# Side-chain substitutions in a nanobody against a Dietzia ATP/GTP-binding protein

The target, an ATP/GTP-binding protein from Dietzia (possibly one domain of it): MARGIASDAAATIGIEAIDIGIVPEDIEGRVGLVGMPVWMWVENPSPETIGPMQRVVTSGPVVVTLNATMLAVGWDMGDGGHQLCAGALAPYTPYTDVAGDSPSPTCGYRYSRSSLRQPGEKFEVTATSTWQVTWTATTPAGATGGVIPMARSSSTNIKVGENQVLVLPGRPGA

The starting nanobody, numbered sequentially rather than by an antibody scheme: QVQLQESGGGLVQPGGSLRLSCAASGTTLAISIFGWYRQAPGKERELVASIFNEATIVYAESVEGRFTISRDNVKNTLYLQMNSLKPEDTAMYYCRDESDFSWGQGTQVTVSS

The predicted pose of the binder on its target:
Amino acid sequence: MARGIASDAAATIGIEAIDIGIVPEDIEGRVGLVGMPVWMWVENPSPETIGPMQRVVTSGPVVVTLNATMLAVGWDMGDGGHQLCAGALAPYTPYTDVAGDSPSPTCGYRYSRSSLRQPGEKFEVTATSTWQVTWTATTPAGATGGVIPMARSSSTNIKVGENQVLVLPGRPGA
Amino acid sequence: QVQLQESGGGLVQPGGSLRLSCAASGTTLAISIFGWYRQAPGKERELVASIFNEATIVYAESVEGRFTISRDNVKNTLYLQMNSLKPEDTAMYYCRDESDFSWGQGTQVTVSS
Repeated sequence: MARGIASDAAATIGIEAIDIGIVPEDIEGRVGLVGMPVWMWVENPSPETIGPMQRVVTSGPVVVTLNATMLAVGWDMGDGGHQLCAGALAPYTPYTDVAGDSPSPTCGYRYSRSSLRQPGEKFEVTATSTWQVTWTATTPAGATGGVIPMARSSSTNIKVGENQVLVLPGRPGA
Repeated sequence: QVQLQESGGGLVQPGGSLRLSCAASGTTLAISIFGWYRQAPGKERELVASIFNEATIVYAESVEGRFTISRDNVKNTLYLQMNSLKPEDTAMYYCRDESDFSWGQGTQVTVSS
């Protein structure tokens, strides 16, 4: 009974997949290079994407408290490699031009090959946020509790060109 | 796409042991959360154990101390070691990728004398 109440409440607590921040972005004229640092972060972070969240549900004499914590974001980089970024460091660090070619201090990756042999000449990058929903319940029969594992995924693409020769797209009409 | 294939079920006497395996493709165990669920006839599917990494493991109270979840990230395979089996453990056992809501086909475990 308390477990069922907790499970239903967890399903509707509102955990959302992250909005992916990544450099280089998948937009026309943007191409990453082999060996250059990729930066990954959570765009527009909120409790729904990086936590924490709490919900209290009352059903008759049963009171259930849920606490949702985002443990990590796992990144499948599309090249067979992966990166795990600790939830405690979320939302990680957005790239800015002052960083230059520095690696991300919180969540980054480097490709060892280009994406030219992939479908669409891009790697598909999948971010999976892993959550732990702990719950406690007060019932007429006493206290109880448990843990409900949850995850959410989102995807984007990144184009990675040849290394050692930096060819940047020029501005049109310049 | 995620594909999950369970194996290792069978008929065993009370007090016996079985080891279930779940071979995964299209997903990466090292960065995802996976779980074993079971469903007995006429009952709802319930979580048996879940693992994110070796420091983050959850067991159902009814199996704690008897079952051990583990993974081999190189083989991309999830395991459930089931010891001291009881008739109450009789069920179809499923592995699940919590990141994709994917299920395997299930493997039957039957504990009877």

All structures and outcomes here are computed predictions, with nothing measured in a laboratory.

1. The binder's Val58, in CDR2, rests against target Val147. True or false: p.Val58Asn is predicted to cost the binder some binding. False; predicted binding rises greatly. Asn58 keeps the Val147 contact and adds a hydrogen bond to target Gln132, so pairing the two amides probably explains the gain. This variant becomes the running best.

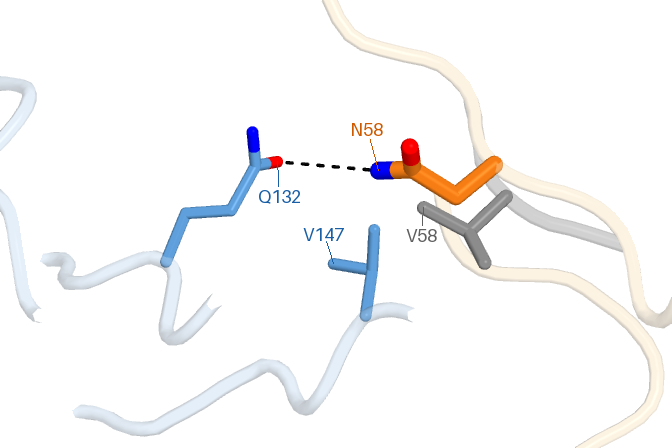
Position 58 with p.Val58Asn near target Gln132 and Val147, showing the old side chain in gray, the new in orange and target residues in blue. These views use one predicted model apiece and draw its polar contacts as dashes; a bond that most other predictions lack is treated as absent in the text.

2. The binder's CDR1 residues Thr28 and Ile33 touch target His82 and the Thr130/Pro149 pair, respectively, while its CDR3 Ser99 touches Thr128. Would a variant combining p.Thr28Lys, p.Ile33Gln and p.Ser99Gly be expected to bind less well than the running best? Yes, far less well. Lys28 adds hydrogen bonds to the target backbone at Gly80 and Gly81, and Gln33 to the Trp131 backbone and Gln132. However, Gly99 only grazes the target, and binder Ser50 loses target Pro149. Lost packing may outweigh the new bonds, though no single substitution can be blamed.

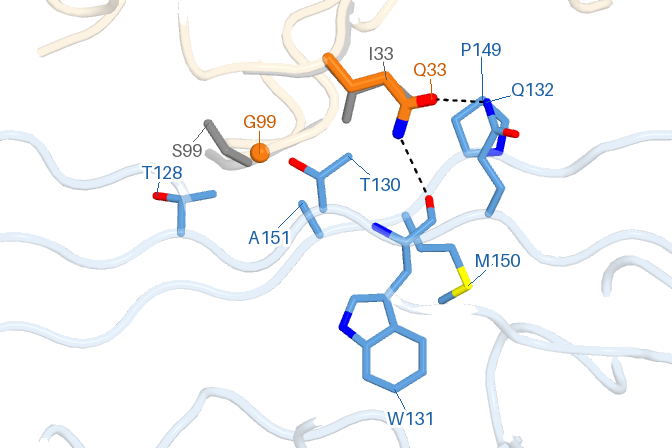
Substitutions p.Ile33Gln and p.Ser99Gly beside target Thr128, Thr130, Trp131, Gln132 and Pro149.

3. The binder's Ile33 lies against target Thr130 and Pro149. Does p.Ile33Thr alone improve predicted binding? No, it is far worse, and the binder cannot be placed reliably. Threonine keeps the branched shape but is smaller and carries a hydroxyl, which probably suits the nonpolar proline ring poorly.

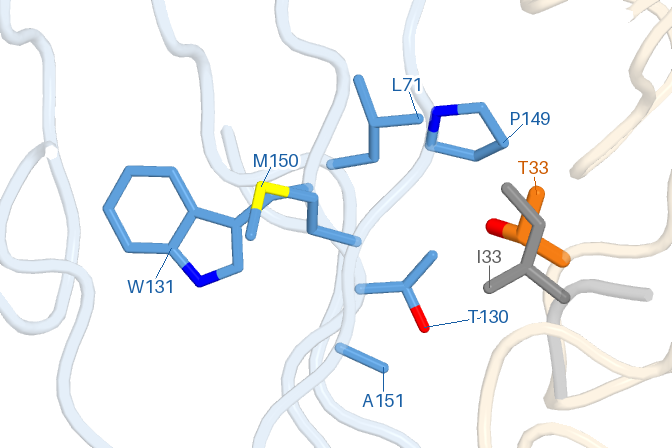
Substitution p.Ile33Thr with target Thr130, Trp131 and Pro149.

4. Is p.Ile33Met, at that same contact with target Thr130 and Pro149, a predicted improvement over the running best? No, it is a step backward. Met33 reaches both residues, but binder Ser50 loses Pro149. Being nonpolar seems insufficient: a long, flexible chain may fit less snugly than one branched near the backbone.

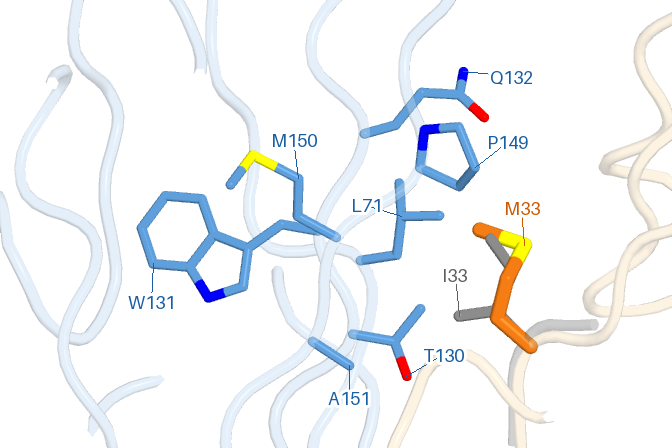
Substitution p.Ile33Met among target Leu71, Thr130, Gln132 and Pro149.

5. The binder's Ser50, in CDR2, touches target Pro149. Does p.Ser50Ala impair predicted binding? Yes, severely, leaving no dependable model of the complex. Only a hydroxyl is removed, so it may support the local fit or loop shape, although no hydrogen bond to the target points to such a role.

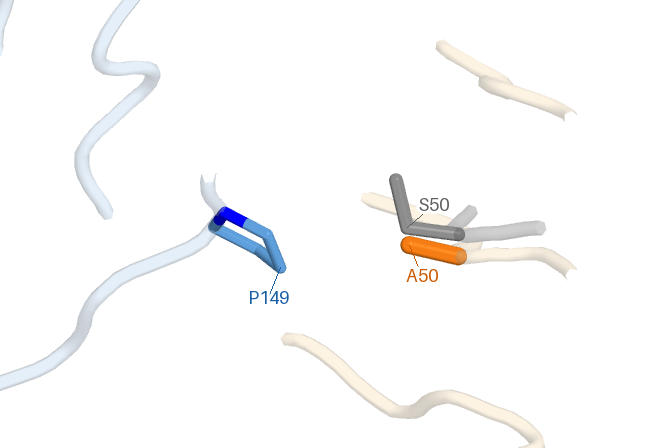
Substitution p.Ser50Ala next to target Pro149.

6. The binder's Ile33 and Ser50 share target Pro149, with Ile33 also on Thr130 and Ser99 on Thr128. What is the combined impact of p.Ile33Leu, p.Ser50Ile and p.Ser99His on predicted binding strength? It decreases sharply, and the binder's position becomes uncertain. Enlarging two serines while reshaping residue 33 could crowd the interface, but this variant cannot separate the effects.

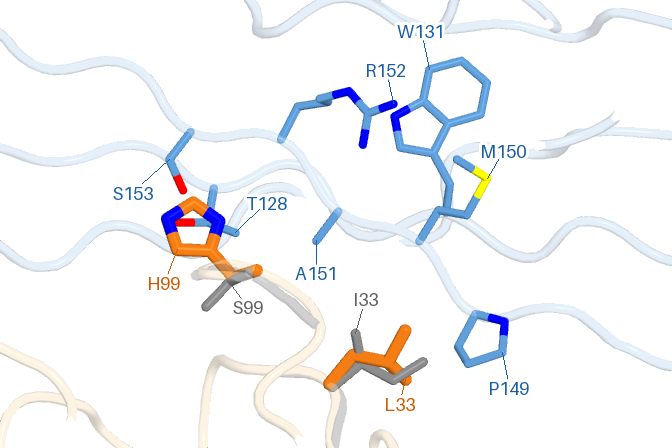
Substitutions p.Ser99His and p.Ile33Leu, laid onto the earlier design's pose, near target Thr128, Pro149, Ala151 and Ser153.

7. True or false: p.Ser50Ile alone, replacing the binder serine that touches target Pro149, would weaken predicted binding. True, and by a lot. Ile50 still meets Pro149, but binder Leu47 loses it. Binder Phe52 trades target Ala72 and Leu84 for Gln132 and Val147, and binder Ala30 gains His82. Bulk may shift the interface; since alanine also fares badly, serine's small size and polarity may both matter.

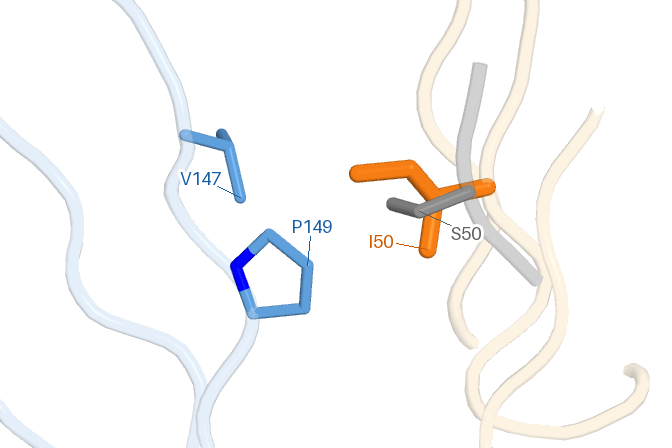
Substitution p.Ser50Ile beside target Val147 and Pro149.

8. The binder's Glu98, in CDR3, leans on target Pro149. Would the p.Glu98Gln variant be predicted to bind less well than the running best? Yes, less well. Gln98 only brushes Pro149 and Ala151. The two side chains are similar in size, so the negative charge may matter, although no salt bridge to the target accounts for it.

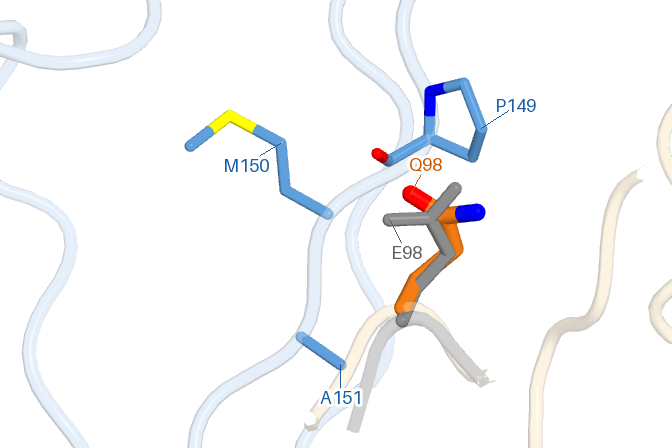
Substitution p.Glu98Gln with target Pro149, Met150 and Ala151.

9. The binder's Thr28 sits against target His82. Does p.Thr28Ile make the binder bind better in the prediction? No, much worse, with no trustworthy placement on the target. A small polar residue may suit this histidine better than a larger hydrocarbon, but there are no reliable new contacts to confirm that.

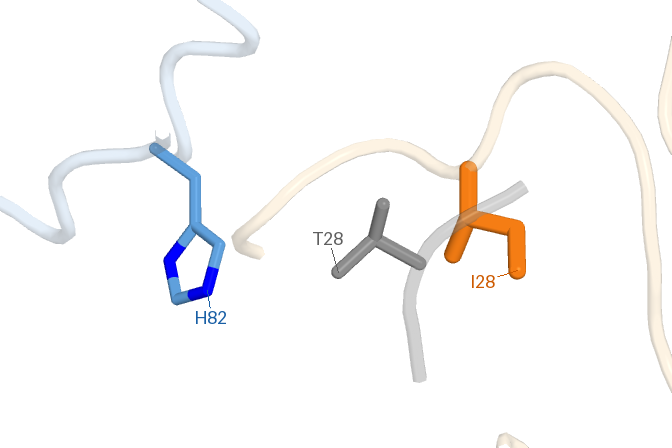
Substitution p.Thr28Ile, laid onto the earlier design's pose, beside target His82.

10. The binder's Ser99 contacts target Thr128. Is p.Ser99Gly on its own a predicted improvement over the running best? No, it is a large step backward. Gly99 leaves Thr128 and makes only a faint contact with target Ala151. Removing the side chain probably both sacrifices packing and loosens CDR3.

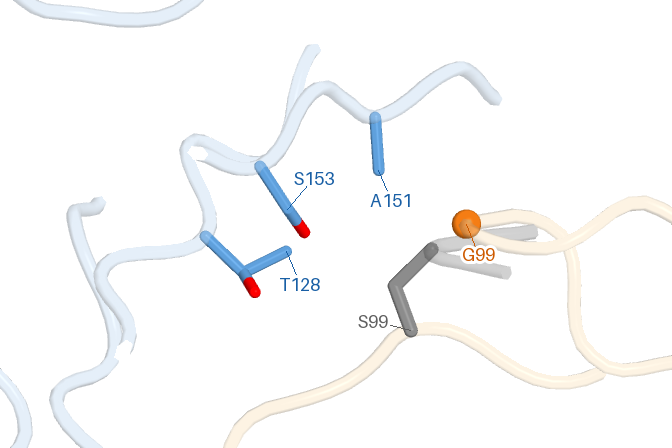
Substitution p.Ser99Gly near target Thr128, Ala151 and Ser153.

11. Does p.Ser99Ala, at the same contact with target Thr128, impair predicted binding? No; it stays about the same. Ala99 settles against target Ala151 instead. Set beside glycine, this suggests that a small side chain matters here while the hydroxyl is dispensable. The running best keeps Ser99.

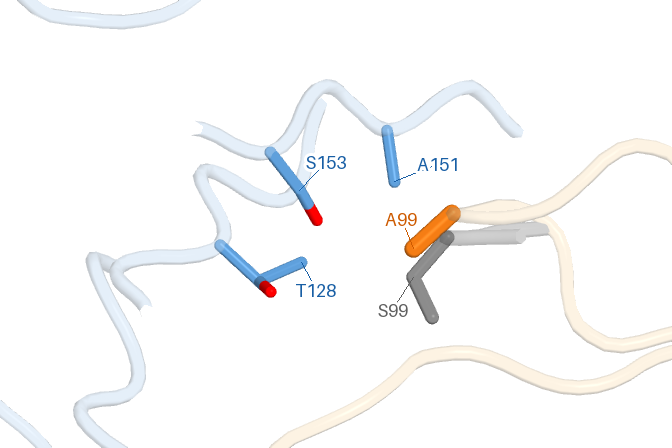
Substitution p.Ser99Ala near target Thr128, Ala151 and Ser153.

12. The binder's Glu98 touches target Pro149. What is the impact of p.Glu98Trp on predicted binding strength? It falls steeply, and no convincing arrangement of the complex emerges. Aromatic rings can stack on proline, but tryptophan may be too bulky here and, like glutamine, it removes the charge.

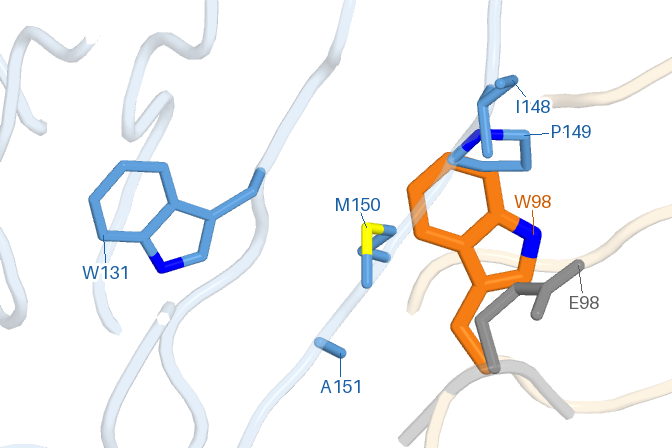
Substitution p.Glu98Trp, laid onto the earlier design's pose, near target Trp131, Pro149 and Ala151.

13. The binder's Asn53, in CDR2, has no consistent contact with the target. True or false: p.Asn53Pro would cost some predicted binding. False; it gains binding. Pro53 nestles against target Leu84 and Thr130. Binder Phe52 leaves Ala72 and Leu84 and picks up Trp131, Gln132 and Pro149, while binder Ser50 loses Pro149. Proline likely adds nonpolar packing and stiffens the loop. This variant, which retains Asn58, becomes the running best.

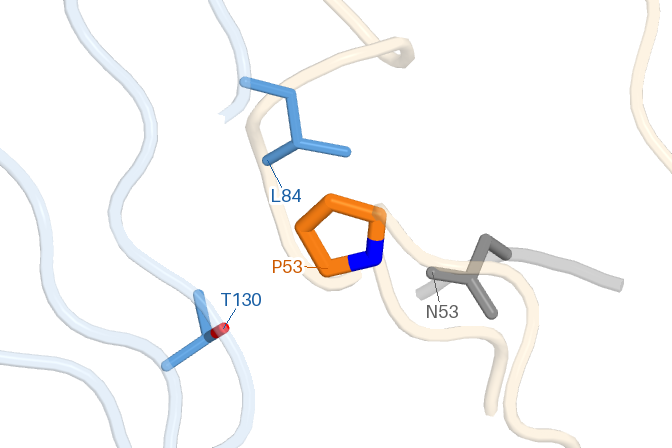
Substitution p.Asn53Pro, with the old binder laid onto the new pose, beside target Leu84 and Thr130.

14. With Pro53 in place, the binder's Glu98 still touches target Pro149. Would the p.Glu98Gln variant now be expected to bind less well than the running best? Yes, far less well, and the modelled complex becomes unreliable. The preference for glutamate thus holds in both backgrounds, again suggesting a role for charge that the contacts do not explain.

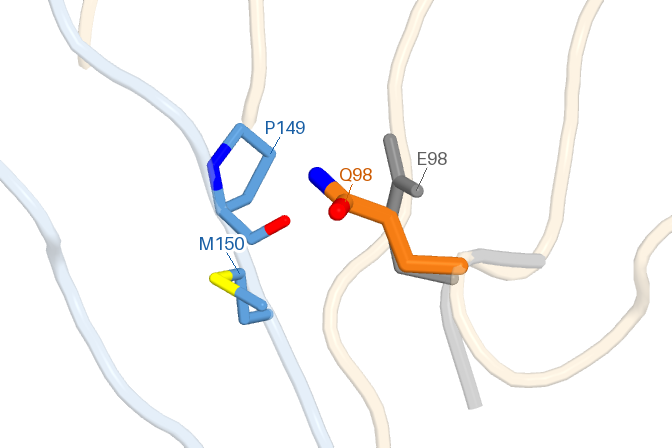
Substitution p.Glu98Gln, laid onto the earlier design's pose, near target Pro149 and Met150.

15. The binder's Ile33 touches target Thr130 and Pro149, while its Ser32 (CDR1) and Phe101 (CDR3) make no lasting target contact. Do p.Ser32Thr, p.Ile33Val and p.Phe101Glu together improve predicted binding? Yes, it goes up. Val33 keeps both contacts, Thr32 skims target Thr128, Thr130 and Ala151, and Glu101 has no regular partner. Binder Ser50 regains Pro149. Valine preserves isoleucine's nonpolar branching, which may suit this spot, but the credit cannot be divided among the three. All are carried forward.

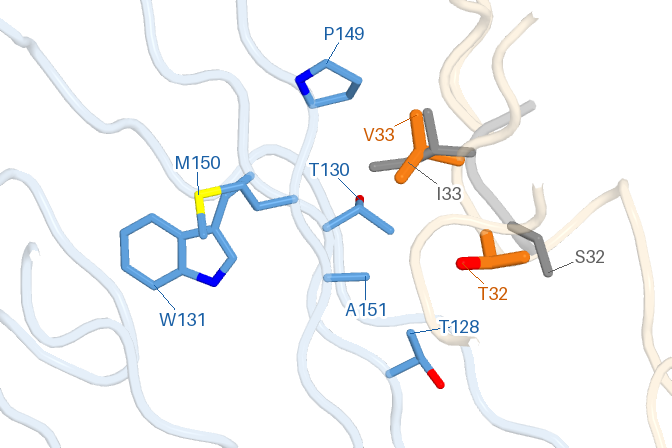
Substitutions p.Ile33Val and p.Ser32Thr with target Thr128, Thr130, Pro149 and Ala151.

The best design overall carries p.Ser32Thr, p.Ile33Val, p.Asn53Pro, p.Val58Asn and p.Phe101Glu. Its interface is modelled with confidence, and it is predicted to bind far better than the starting nanobody.

Its sequence: QVQLQESGGGLVQPGGSLRLSCAASGTTLAITVFGWYRQAPGKERELVASIFPEATINYAESVEGRFTISRDNVKNTLYLQMNSLKPEDTAMYYCRDESDESWGQGTQVTVSS

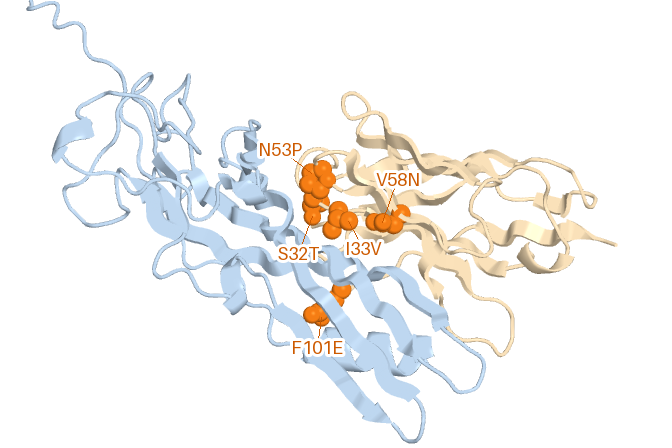
The whole final complex, with the target pale blue, the binder pale orange and side chains that differ from the start as orange spheres.

The predictions favor close packing across the target's strands. Target Pro149 is the hub, met by binder Val33, Leu47, Ser50, Phe52 and Glu98. Binder Ile31 covers target Gly74, Trp75, Asp76 and His82, while binder Phe52, Glu54 and Thr56 gather around Leu71. Ile31 and Phe52 make broad contacts, but replacements for them are untested.

On the binder, the clearest predicted gains come from Asn58, which hydrogen-bonds to target Gln132, and Pro53, which fits against target Leu84 and Thr130. The predictions also favor a branched nonpolar isoleucine or valine at 33, threonine at 28, serine at 50 and glutamate at 98. Serine or alanine suits 99, although it is not a steady contact in the final model. They disfavor isoleucine at 28, threonine or methionine at 33, alanine or isoleucine at 50, glutamine or tryptophan at 98, and glycine at 99. Added bulk around target Pro149 appears especially unwelcome.